Researcher: The target is an ester cyclase from Bacillales: MTSKERNNAEAVKAFIEDPANRELLERTEQFFAGQWTEAFADRRYAAEEILAQGDKAVARIAMTGTHAGAFAGIEATGRTIKGTQFREFRLEDGRILEHRGWFDTGLLLPQLQSRP

The starting antibody Fv, numbered sequentially along each chain, is: VH: QVQLTESGPGLVAPSQSLSITCTVSGFSLTKYQVHWVRQPPGKGLEWLVVIFERGNIFYNSALKSRLSISKDNSKSQVFLKMNSLQTDDTAMYYCARIDDEDYWGQGTTLTVSS VL: DIELTQSPATLSVTPGDSVSLSCRASQSVDDYLHWYQQKSHESPRLLIKYTSQRDSGIPSRFSGSGSGTDFTLSINSVETEDFGMYFCQQGPIYPLTFGGGTKLEIK

The predicted pose of the binder on its target:
């Protein structure tokens, strides 16, 4: 990995883990983002893995949220649930110019249906 | 600059109700949750309630029958009410934003005494 | 509700000693365990978040470790400004709970 690619990966990690950017990580290519933000509070994001090549990077992002509103007919439980997002970035001179993301939605509902 | 400031009555008689206000600045109540935490004199911290950015609420299980919380996003104010006060409700009451960056008010003292 | 049990209740030391404070959770909290310092007549101050991450401006003599149910706050070479109360807190698993505290006092 080149030093440019390492710098890009560091910039992407800093972006993902900055609380000021949380709303930007909730803009996705799917309508699901509204369901996520409406039913889950205290949403937090952390980079799990970043692959950088040239001026592009892809991140697998861990998401957590507190089940504080109705989701798929299940009323708020107060449980913290874990989700996954993938997000693609394009950079120039170490600055993020464009990004877009996709949530892995398939694991959310089973977490709320399981008894602790 | 993020700030939270509590204001309340100071002294209240037993069996009456507490009403305290948290006024926030430097952030929007539409984006961040606000917590209330109390501390009796010489004792530990007791979490009371959270109100989330969208208005969802979780209460302390032991106190939920006596607590209520609301907010006015446009006034940047969060309102805590507690009914049926007793002397062991005497405490410092803090409002706080508990997030990856913590911000606490300076607290307001409530004394419940005849 | 998740109970947090702190030990010892009081720890008497001289400046320069190194100490460890324990927090045990009644069920796993993953790494969602945080440590607060509170000096007399002050609001609580966040020291360590997510088990081991120092908050901004916290001296490196403070460190945290543990996982699941057993957590430790360590202070290397205690300074006179470190005396006070220390609380662990779990969240964002609701309801949030605090431990009962450990008092760090001068011997």
């Amino acid at each position: 990995m080149t030093s440019k690619e390492r710098n890009n990966a560091e910039a992407v990690k800093a972006f993902i883990e900055d609380p000021a950017n949380r709303e930007l990580l909730e803009r996705t290519e799917q309508f699901f983002a509204g369901q996520w933000t409406e039913a889950f509070a205290d949403r937090r994001y952390a980079a799990e893995e970043i692959l950088a090549q040239g001026d592009k990077a892809v991140a697998r992002i861990a998401m957590t949220g507190t089940h504080a509103g109705a989701f798929a007919g299940i009323e708020a439980t107060g449980r913290t649930i874990k989700g996954t997002q993938f997000r693609e970035f394009r950079l120039e001179d170490g600055r993020i110019l464009e990004h877009r993301g996709w949530f892995d939605t398939g694991l959310l509902l089973p977490q709320l249906q399981s008894r602790p | 600059q993020v700030q939270l400031t509590e204001s309340g009555p100071g002294l209240v008689a037993p069996s009456q109700s507490l009403s305290i206000t948290c006024t926030v600045s430097g952030f929007s109540l539409t984006k961040y949750q606000v917590h209330w935490v109390r501390q009796p004199p010489g004792k530990g911290l007791e979490w009371l309630v959270v109100i989330f950015e969208r208005g969802n609420i979780f209460y302390n299980s032991a106190l939920k029958s006596r607590l209520s919380i609301s907010k006015d996003n446009s006034k940047s104010q969060v309102f805590l009410k507690m009914n049926s006060l007793q002397t062991d409700d005497t405490a410092m009451y803090y409002c706080a934003r508990i997030d990856d960056e913590d911000y606490w008010g300076q607290g307001t003292t409530l004394t419940v005494s005849s | 509700d998740i109970e947090l049990t702190q030990s010892p209740a009081t720890l008497s030391v001289t400046p320069g000693d190194s100490v460890s404070l324990s927090c045990r959770a009644s069920q796993s909290v993953d790494d969602y365990l945080h440590w607060y310092q509170q000096k007399s007549h002050e609001s609580p101050r966040l020291l360590i978040k997510y088990t081991s991450q120092r908050d901004s401006g916290i001296p490196s003599r403070f460190s945290g470790s543990g996982s699941g149910t057993d957590f430790t706050l360590s202070i290397n070479s205690v300074e006179t400004e470190d005396f006070g109360m220390y609380f662990c807190q779990q969240g964002p698993i609701y309801p949030l709970t605090f431990g009962g505290g450990t008092k760090l006092e001068i011997k």

Modeller: All the structures and binding outcomes we discuss are computed predictions, not measurements.

Researcher: What happens with heavy F58Y and light Y50W?

Modeller: The variant ranks lower than the start. Heavy Phe58, in CDR-H2, originally rests against target loop residues Ala68, Ala76, Thr77 and Gly78, while light Tyr50, in CDR-L2, hydrogen-bonds to target Arg44. One change adds a hydroxyl, and the other trades a phenol for a larger ring system. No reliable pose emerges to show which matters, and the start remains the working design.

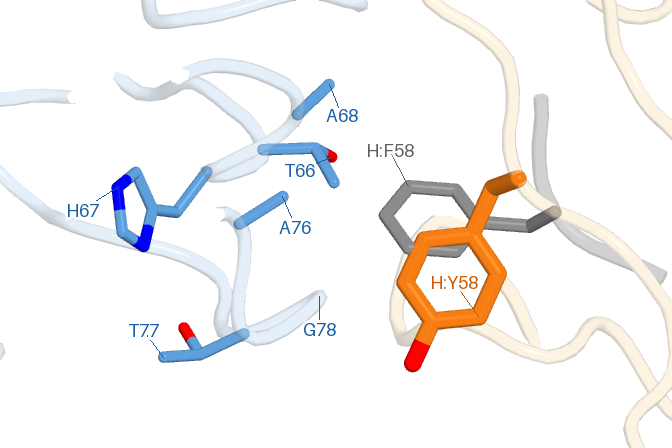
Heavy F58Y beside target Ala68 and Ala76 to Gly78, with the old side chain gray, the new one orange and target residues blue. The close-ups each come from a single predicted structure, whose polar contacts are dashed; a bond that most other predictions lack is treated as absent in the text.

Researcher: How about heavy F58I with light Y32L and Y94N?

Modeller: That is a large predicted loss. Light Tyr32 in CDR-L1 and Tyr94 in CDR-L3 normally lie against target strand residues Thr80 and Thr66, respectively. Removing their rings along with that of heavy Phe58 may sacrifice too much packing surface, though the new arrangement is uncertain.

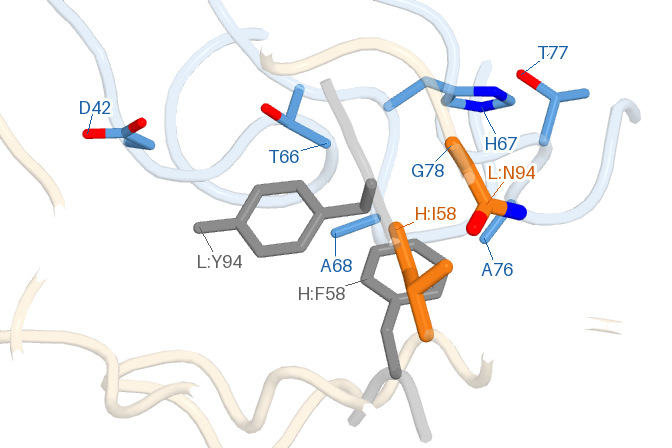
Heavy F58I and light Y94N near target Thr66, Ala68 and Gly78.

Researcher: And heavy F58W with light D30Y?

Modeller: It ranks lower. Light Asp30, in CDR-L1, forms a salt bridge with target Lys82 that neutral tyrosine cannot make, and tryptophan adds bulk beside the target loops. Without a dependable pose, I cannot blame either change.

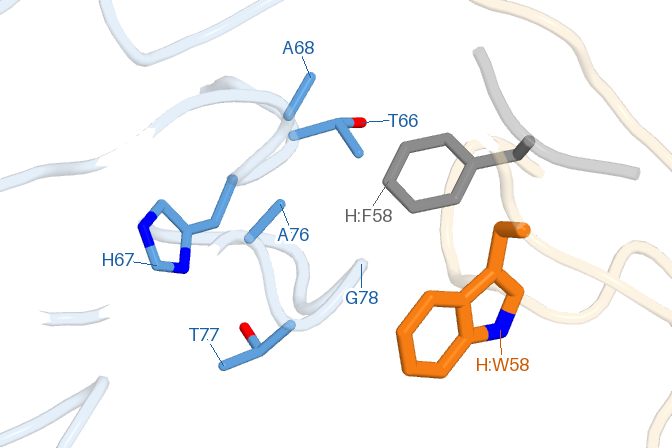
Heavy F58W with target Thr66 to Ala68 and Ala76 to Gly78.

Researcher: What does heavy F58R do alone?

Modeller: It gives a predicted loss. The new contacts are unresolved, but the small, uncharged target residues under the phenyl ring probably suit a flat, nonpolar face better than a flexible, charged side chain.

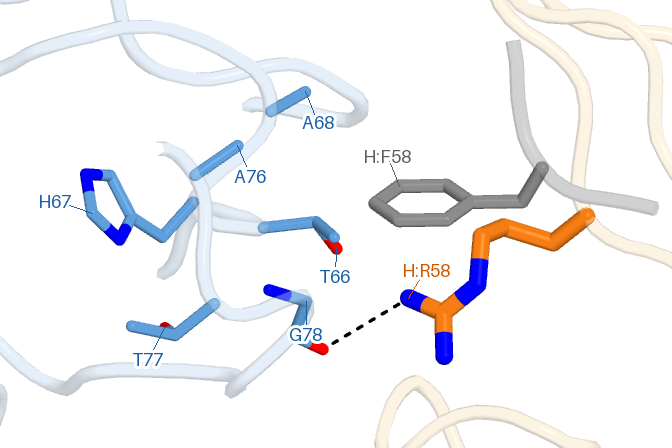
Heavy F58R beside target Ala68, Ala76, Thr77 and Gly78.

Researcher: And light Y94T alone?

Modeller: This ranks lower too. Threonine keeps a hydroxyl but is much shorter than tyrosine, so it may not reach target Thr66. That is an inference, since the antibody cannot be placed reliably.

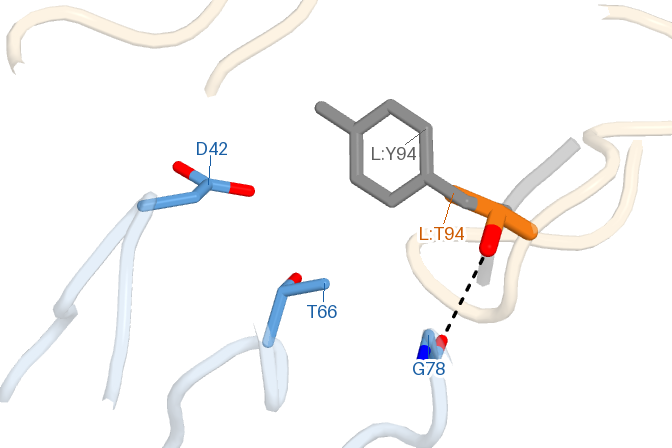
Light Y94T near target Asp42, Thr66 and Gly78.

Researcher: What about heavy N56P with light Y50I and Y94H?

Modeller: Together they bring a predicted loss. Heavy Asn56, in CDR-H2, touches target Ala68 and hydrogen-bonds to its backbone. Proline has no side-chain group for that bond, nor does isoleucine for light Tyr50's bond to target Arg44. Those missing groups could matter, but the pose is unclear and histidine's effect cannot be separated.

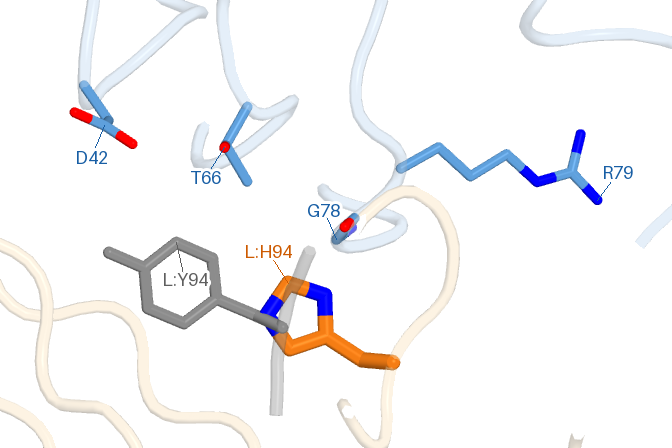
Light Y94H with target Asp42, Thr66, Gly78 and Arg79.

Researcher: Suppose heavy F58V comes with light Y94F.

Modeller: The pair ranks far lower. Valine offers the target loops much less surface than heavy Phe58, while light position 94 keeps its ring and loses only a hydroxyl. Valine is the bigger chemical departure, but there is no trustworthy structure to explain the drop.

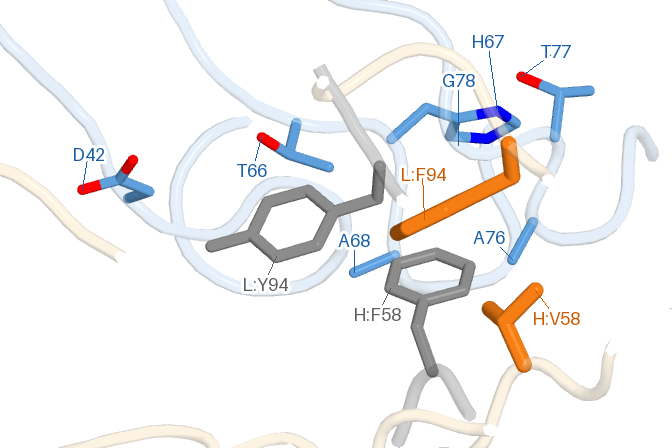
Heavy F58V and light Y94F near target Asp42, Thr66, Ala68 and Gly78.

Researcher: How do heavy Q33N and light Y94H fare?

Modeller: They rank lower. Heavy Gln33, in CDR-H1, hydrogen-bonds to target Asp42, and asparagine's amide, on a chain one carbon shorter, may fall short. The ring facing target Thr66 also changes, and the binding geometry is uncertain, so the cause stays open.

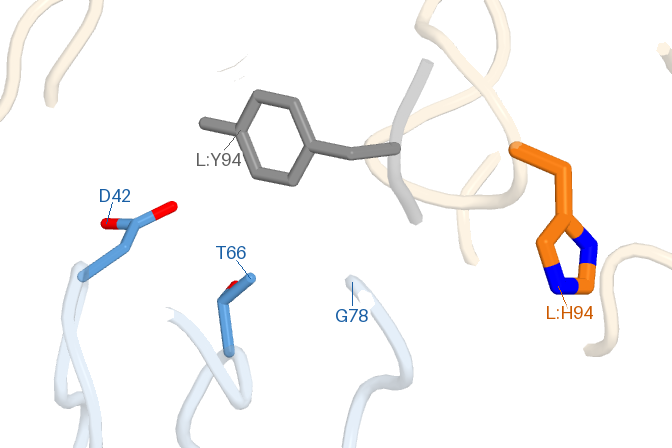
Light Y94H, laid onto the earlier design's pose, near target Asp42, Thr66 and Gly78.

Researcher: What about heavy F58N by itself?

Modeller: The predicted loss is large. No convincing pose results, but a small polar amide seems a poor substitute for a ring spanning target Ala68 and Gly78. The start is still the working design.

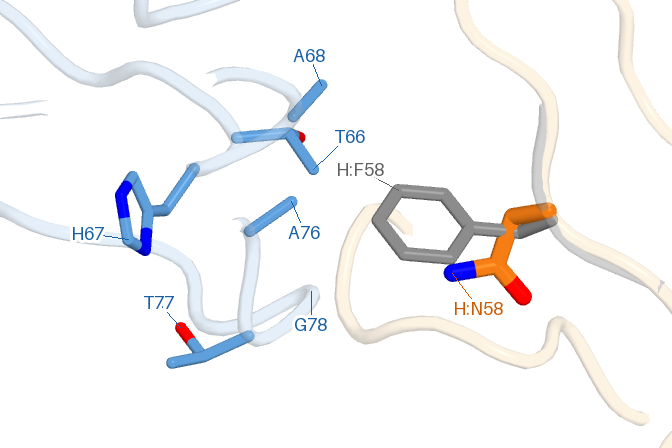
Heavy F58N, laid onto the earlier design's pose, beside target Ala68 and Ala76 to Gly78.

Researcher: What comes of heavy Y32F with light D30N?

Modeller: This variant ranks higher and becomes the working design. Heavy Tyr32, in CDR-H1, has no consistent target contact, whereas phenylalanine settles against Pro19 in a target helix, a plausible match between nonpolar rings. Light Asn30 gives up the salt bridge to target Lys82, so that bridge appears dispensable here.

Elsewhere, light Tyr94 gains packing and a hydrogen bond with target Asp42, heavy Phe58 picks up target Thr66 and leaves Thr77, and heavy Phe52 leaves target Ala68. Neither change can take sole credit.

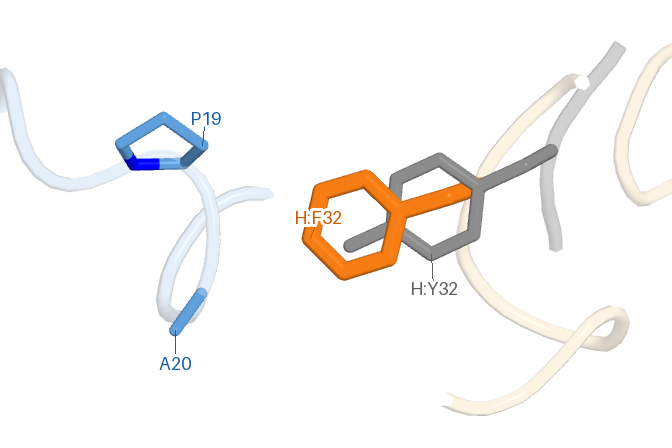
Heavy Y32F beside target Pro19 and Ala20.

Researcher: From there, what do heavy F58M and light Y50D do?

Modeller: They produce a predicted loss. Methionine is hydrophobic but lacks the rigid face that heavy Phe58 presents to target Thr66, Ala68 and Gly78. Aspartate complements target Arg44 in charge, yet may lack the reach of light Tyr50. The pose is too uncertain to check either idea.

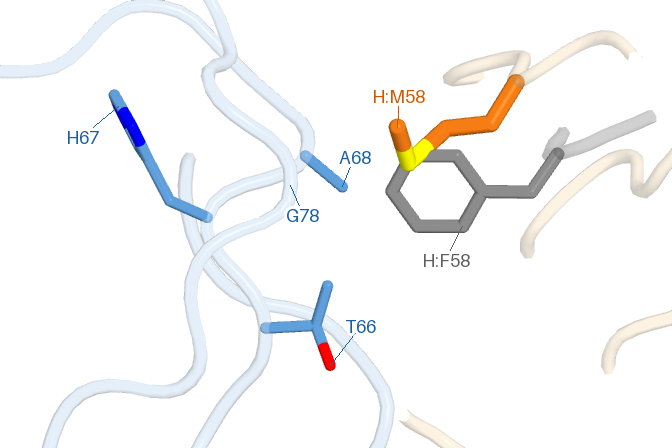
Heavy F58M near target Thr66, His67, Ala68 and Gly78.

Researcher: And light P92A, I93E and Y94H, all in CDR-L3?

Modeller: That is a large predicted gain, and all three join the working design. Light Pro92's backbone hydrogen-bonds to target Thr66 and Thr80; alanine instead bonds backbone to backbone with Thr80. Light Ile93 only grazes target Thr80, whereas glutamate lies against target Arg79. Light His94 gives up tyrosine's contacts with target Asp42 but keeps Thr66, rests on Gly78, and bonds to Gly78's backbone through both its own backbone and its side chain.

Heavy Gln33 and Glu53 also gain contacts with target Asp42, and heavy Phe52 replaces Phe58 against target Thr66, while heavy Arg54 stops packing against target Thr37. Replacing proline frees a backbone NH and may help the loop align with the target's backbone, but the gain belongs to the set.

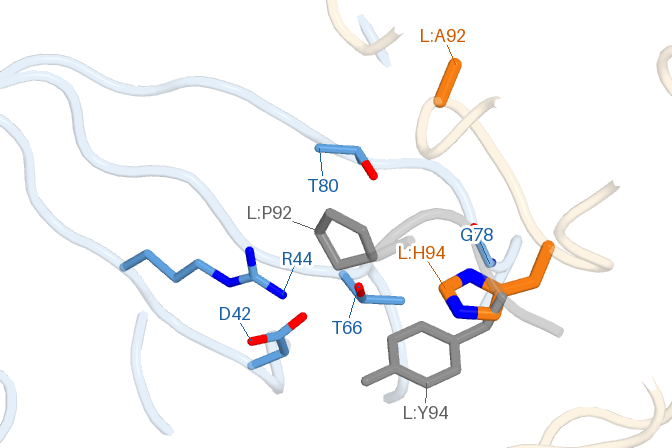
Light Y94H and P92A near target Thr66, Gly78 and Thr80.

Researcher: What about heavy F58I and D100S with light Y32F?

Modeller: It ranks far below the working design. Heavy Ile58 only brushes target Thr66 and Gly78, where phenylalanine covers Ala68 and Gly78. In CDR-H3, heavy Asp100's salt bridges to target Arg22 and Arg44 give way to a serine hydrogen bond with Arg22. Light Phe32 extends its packing from target Thr80 to Thr64 and Lys82, and light Asp31 pairs with that lysine, but these additions apparently cannot offset the lost ring and charge.

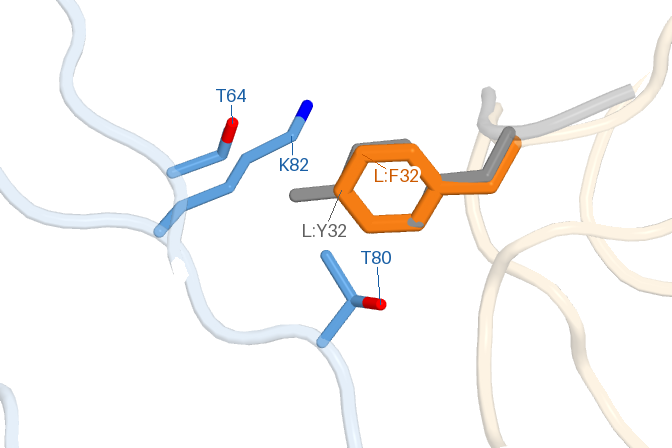
Light Y32F beside target Thr64, Thr80 and Lys82.

Researcher: How does heavy E53F fare with light E93I and H94G?

Modeller: It is another large predicted loss. Heavy Glu53, in CDR-H2, touches target Ala41, bonds to Asp42's backbone and forms a salt bridge with Arg43, a polar setting that may not welcome a phenyl ring. The light changes remove the acid beside target Arg79 and the ring against Thr66 and Gly78. With no settled pose, their shares are unknown.

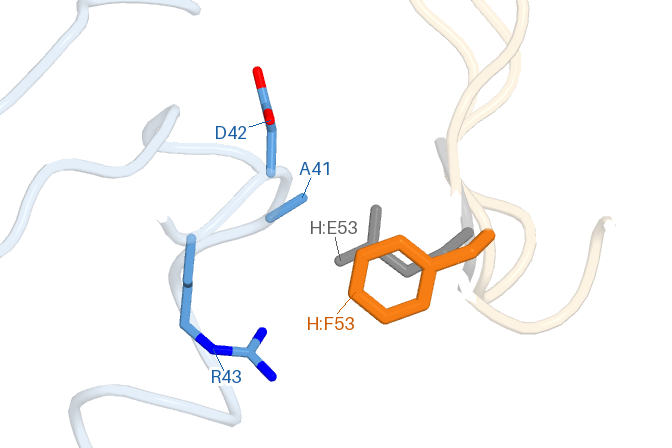
Heavy E53F, laid onto the earlier design's pose, near target Ala41, Asp42 and Arg43.

Researcher: And heavy N56S, I98L and D99E?

Modeller: The combination ranks lower. Heavy Ser56 keeps the bond to target Ala68's backbone but loses the packing. In CDR-H3, heavy Leu98 loses isoleucine's backbone hydrogen bond to target Arg44, and heavy Glu99 loses aspartate's salt bridges to target Arg22 and Arg44 while staying near the like-charged Asp42.

Heavy Glu101 picks up target Arg44, but light Tyr50 loses its bond there, and heavy Asp100 loses its bridge to target Arg22. The network around these arginines seems sensitive to shape even when charge is conserved.

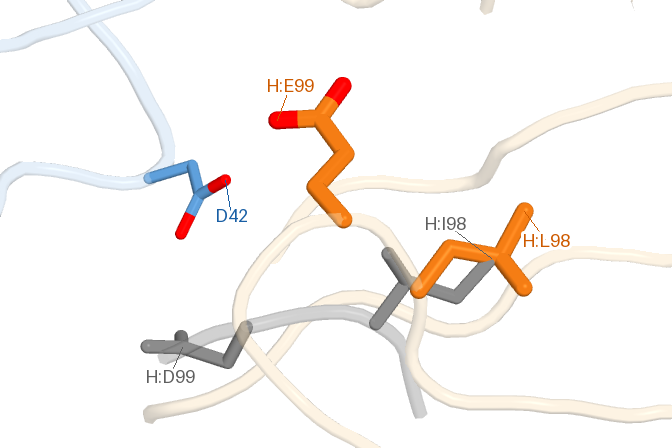
Heavy D99E and I98L near target Asp42, with the old binder laid onto the new pose.

Researcher: What does heavy E53D do alone?

Modeller: It gives a predicted gain and enters the working design. The shorter acid only skims target Ala41 and Arg43, giving up glutamate's salt bridge and hydrogen bond. Heavy Phe52 regains target Ala68, heavy Asp99 swaps its salt bridge with target Arg44 for a backbone hydrogen bond, and heavy Arg54 loses its bond to target Glu38's backbone. These contacts do not readily explain the gain.

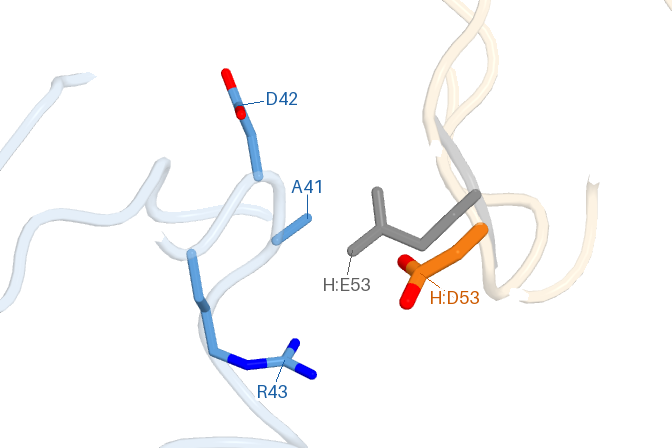
Heavy E53D beside target Ala41, Asp42 and Arg43.

Researcher: What about heavy I98K with light Y32E and H94Y?

Modeller: That variant ranks lower. Heavy Lys98 retains the backbone bond to target Arg44, and light Glu32 still meets target Thr80. Light Tyr94 preserves histidine's packing and backbone pairing but lacks its side-chain bond to target Gly78. Heavy Phe32 also leaves target Pro19. Those losses may outweigh a new salt bridge between light Asp31 and target Lys82.

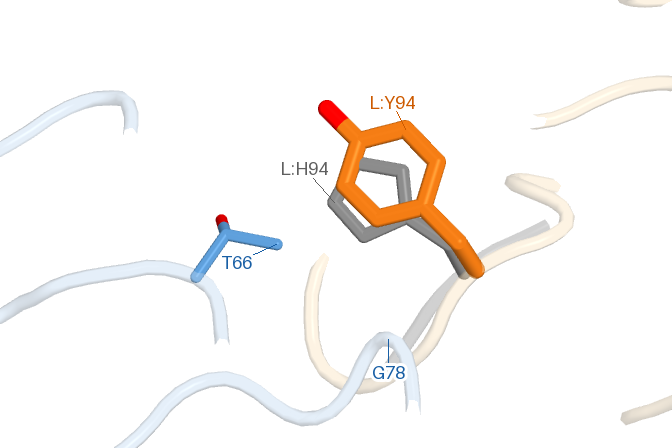
Light H94Y with target Thr66 and Gly78.

Researcher: Which design ranks highest overall?

Modeller: The one carrying heavy Y32F and E53D with light D30N, P92A, I93E and Y94H. It ranks far above the start, and its interface is confidently predicted.

Its sequence is: VH: QVQLTESGPGLVAPSQSLSITCTVSGFSLTKFQVHWVRQPPGKGLEWLVVIFDRGNIFYNSALKSRLSISKDNSKSQVFLKMNSLQTDDTAMYYCARIDDEDYWGQGTTLTVSS VL: DIELTQSPATLSVTPGDSVSLSCRASQSVNDYLHWYQQKSHESPRLLIKYTSQRDSGIPSRFSGSGSGTDFTLSINSVETEDFGMYFCQQGAEHPLTFGGGTKLEIK

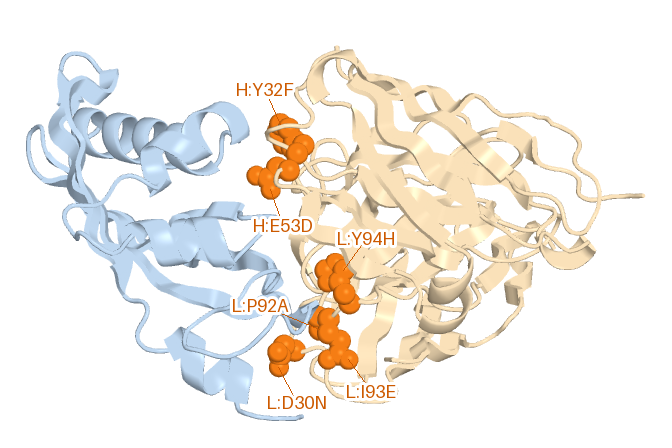
The whole final complex, with the target pale blue, the binder pale orange and side chains that differ from the start as orange spheres.

Researcher: So what does this target want from a binder?

Modeller: The predictions favor aromatic faces against its small loop residues: heavy Phe58 on target Ala68 and Gly78, and heavy Phe52 around target Ala41 and Ala68. Heavy Phe32 covers target Pro19, and light Tyr32 covers target Thr80. Polar side chains supply hydrogen bonds, from heavy Gln33 to target Asp42 and from heavy Arg54 and Asn56 to the backbones of target Thr37 and Ala68.

They also favor short acids, heavy Asp99 and Asp100, facing target Arg22 and Arg44, supported by light Tyr50 and the backbone of heavy Ile98. Light Ala92, Glu93 and His94 are favored as a set, pairing with the backbone of target Gly78 and Thr80 while the glutamate forms a salt bridge with target Arg115.

They argue against arginine or asparagine at heavy 58 and threonine at light 94. Every other replacement tried for heavy Phe58 also ranks lower, as does altering heavy Asp99 or Asp100, though that evidence comes from combined changes. Not every salt bridge needs keeping: aspartate outranks glutamate at heavy 53 despite touching the target less.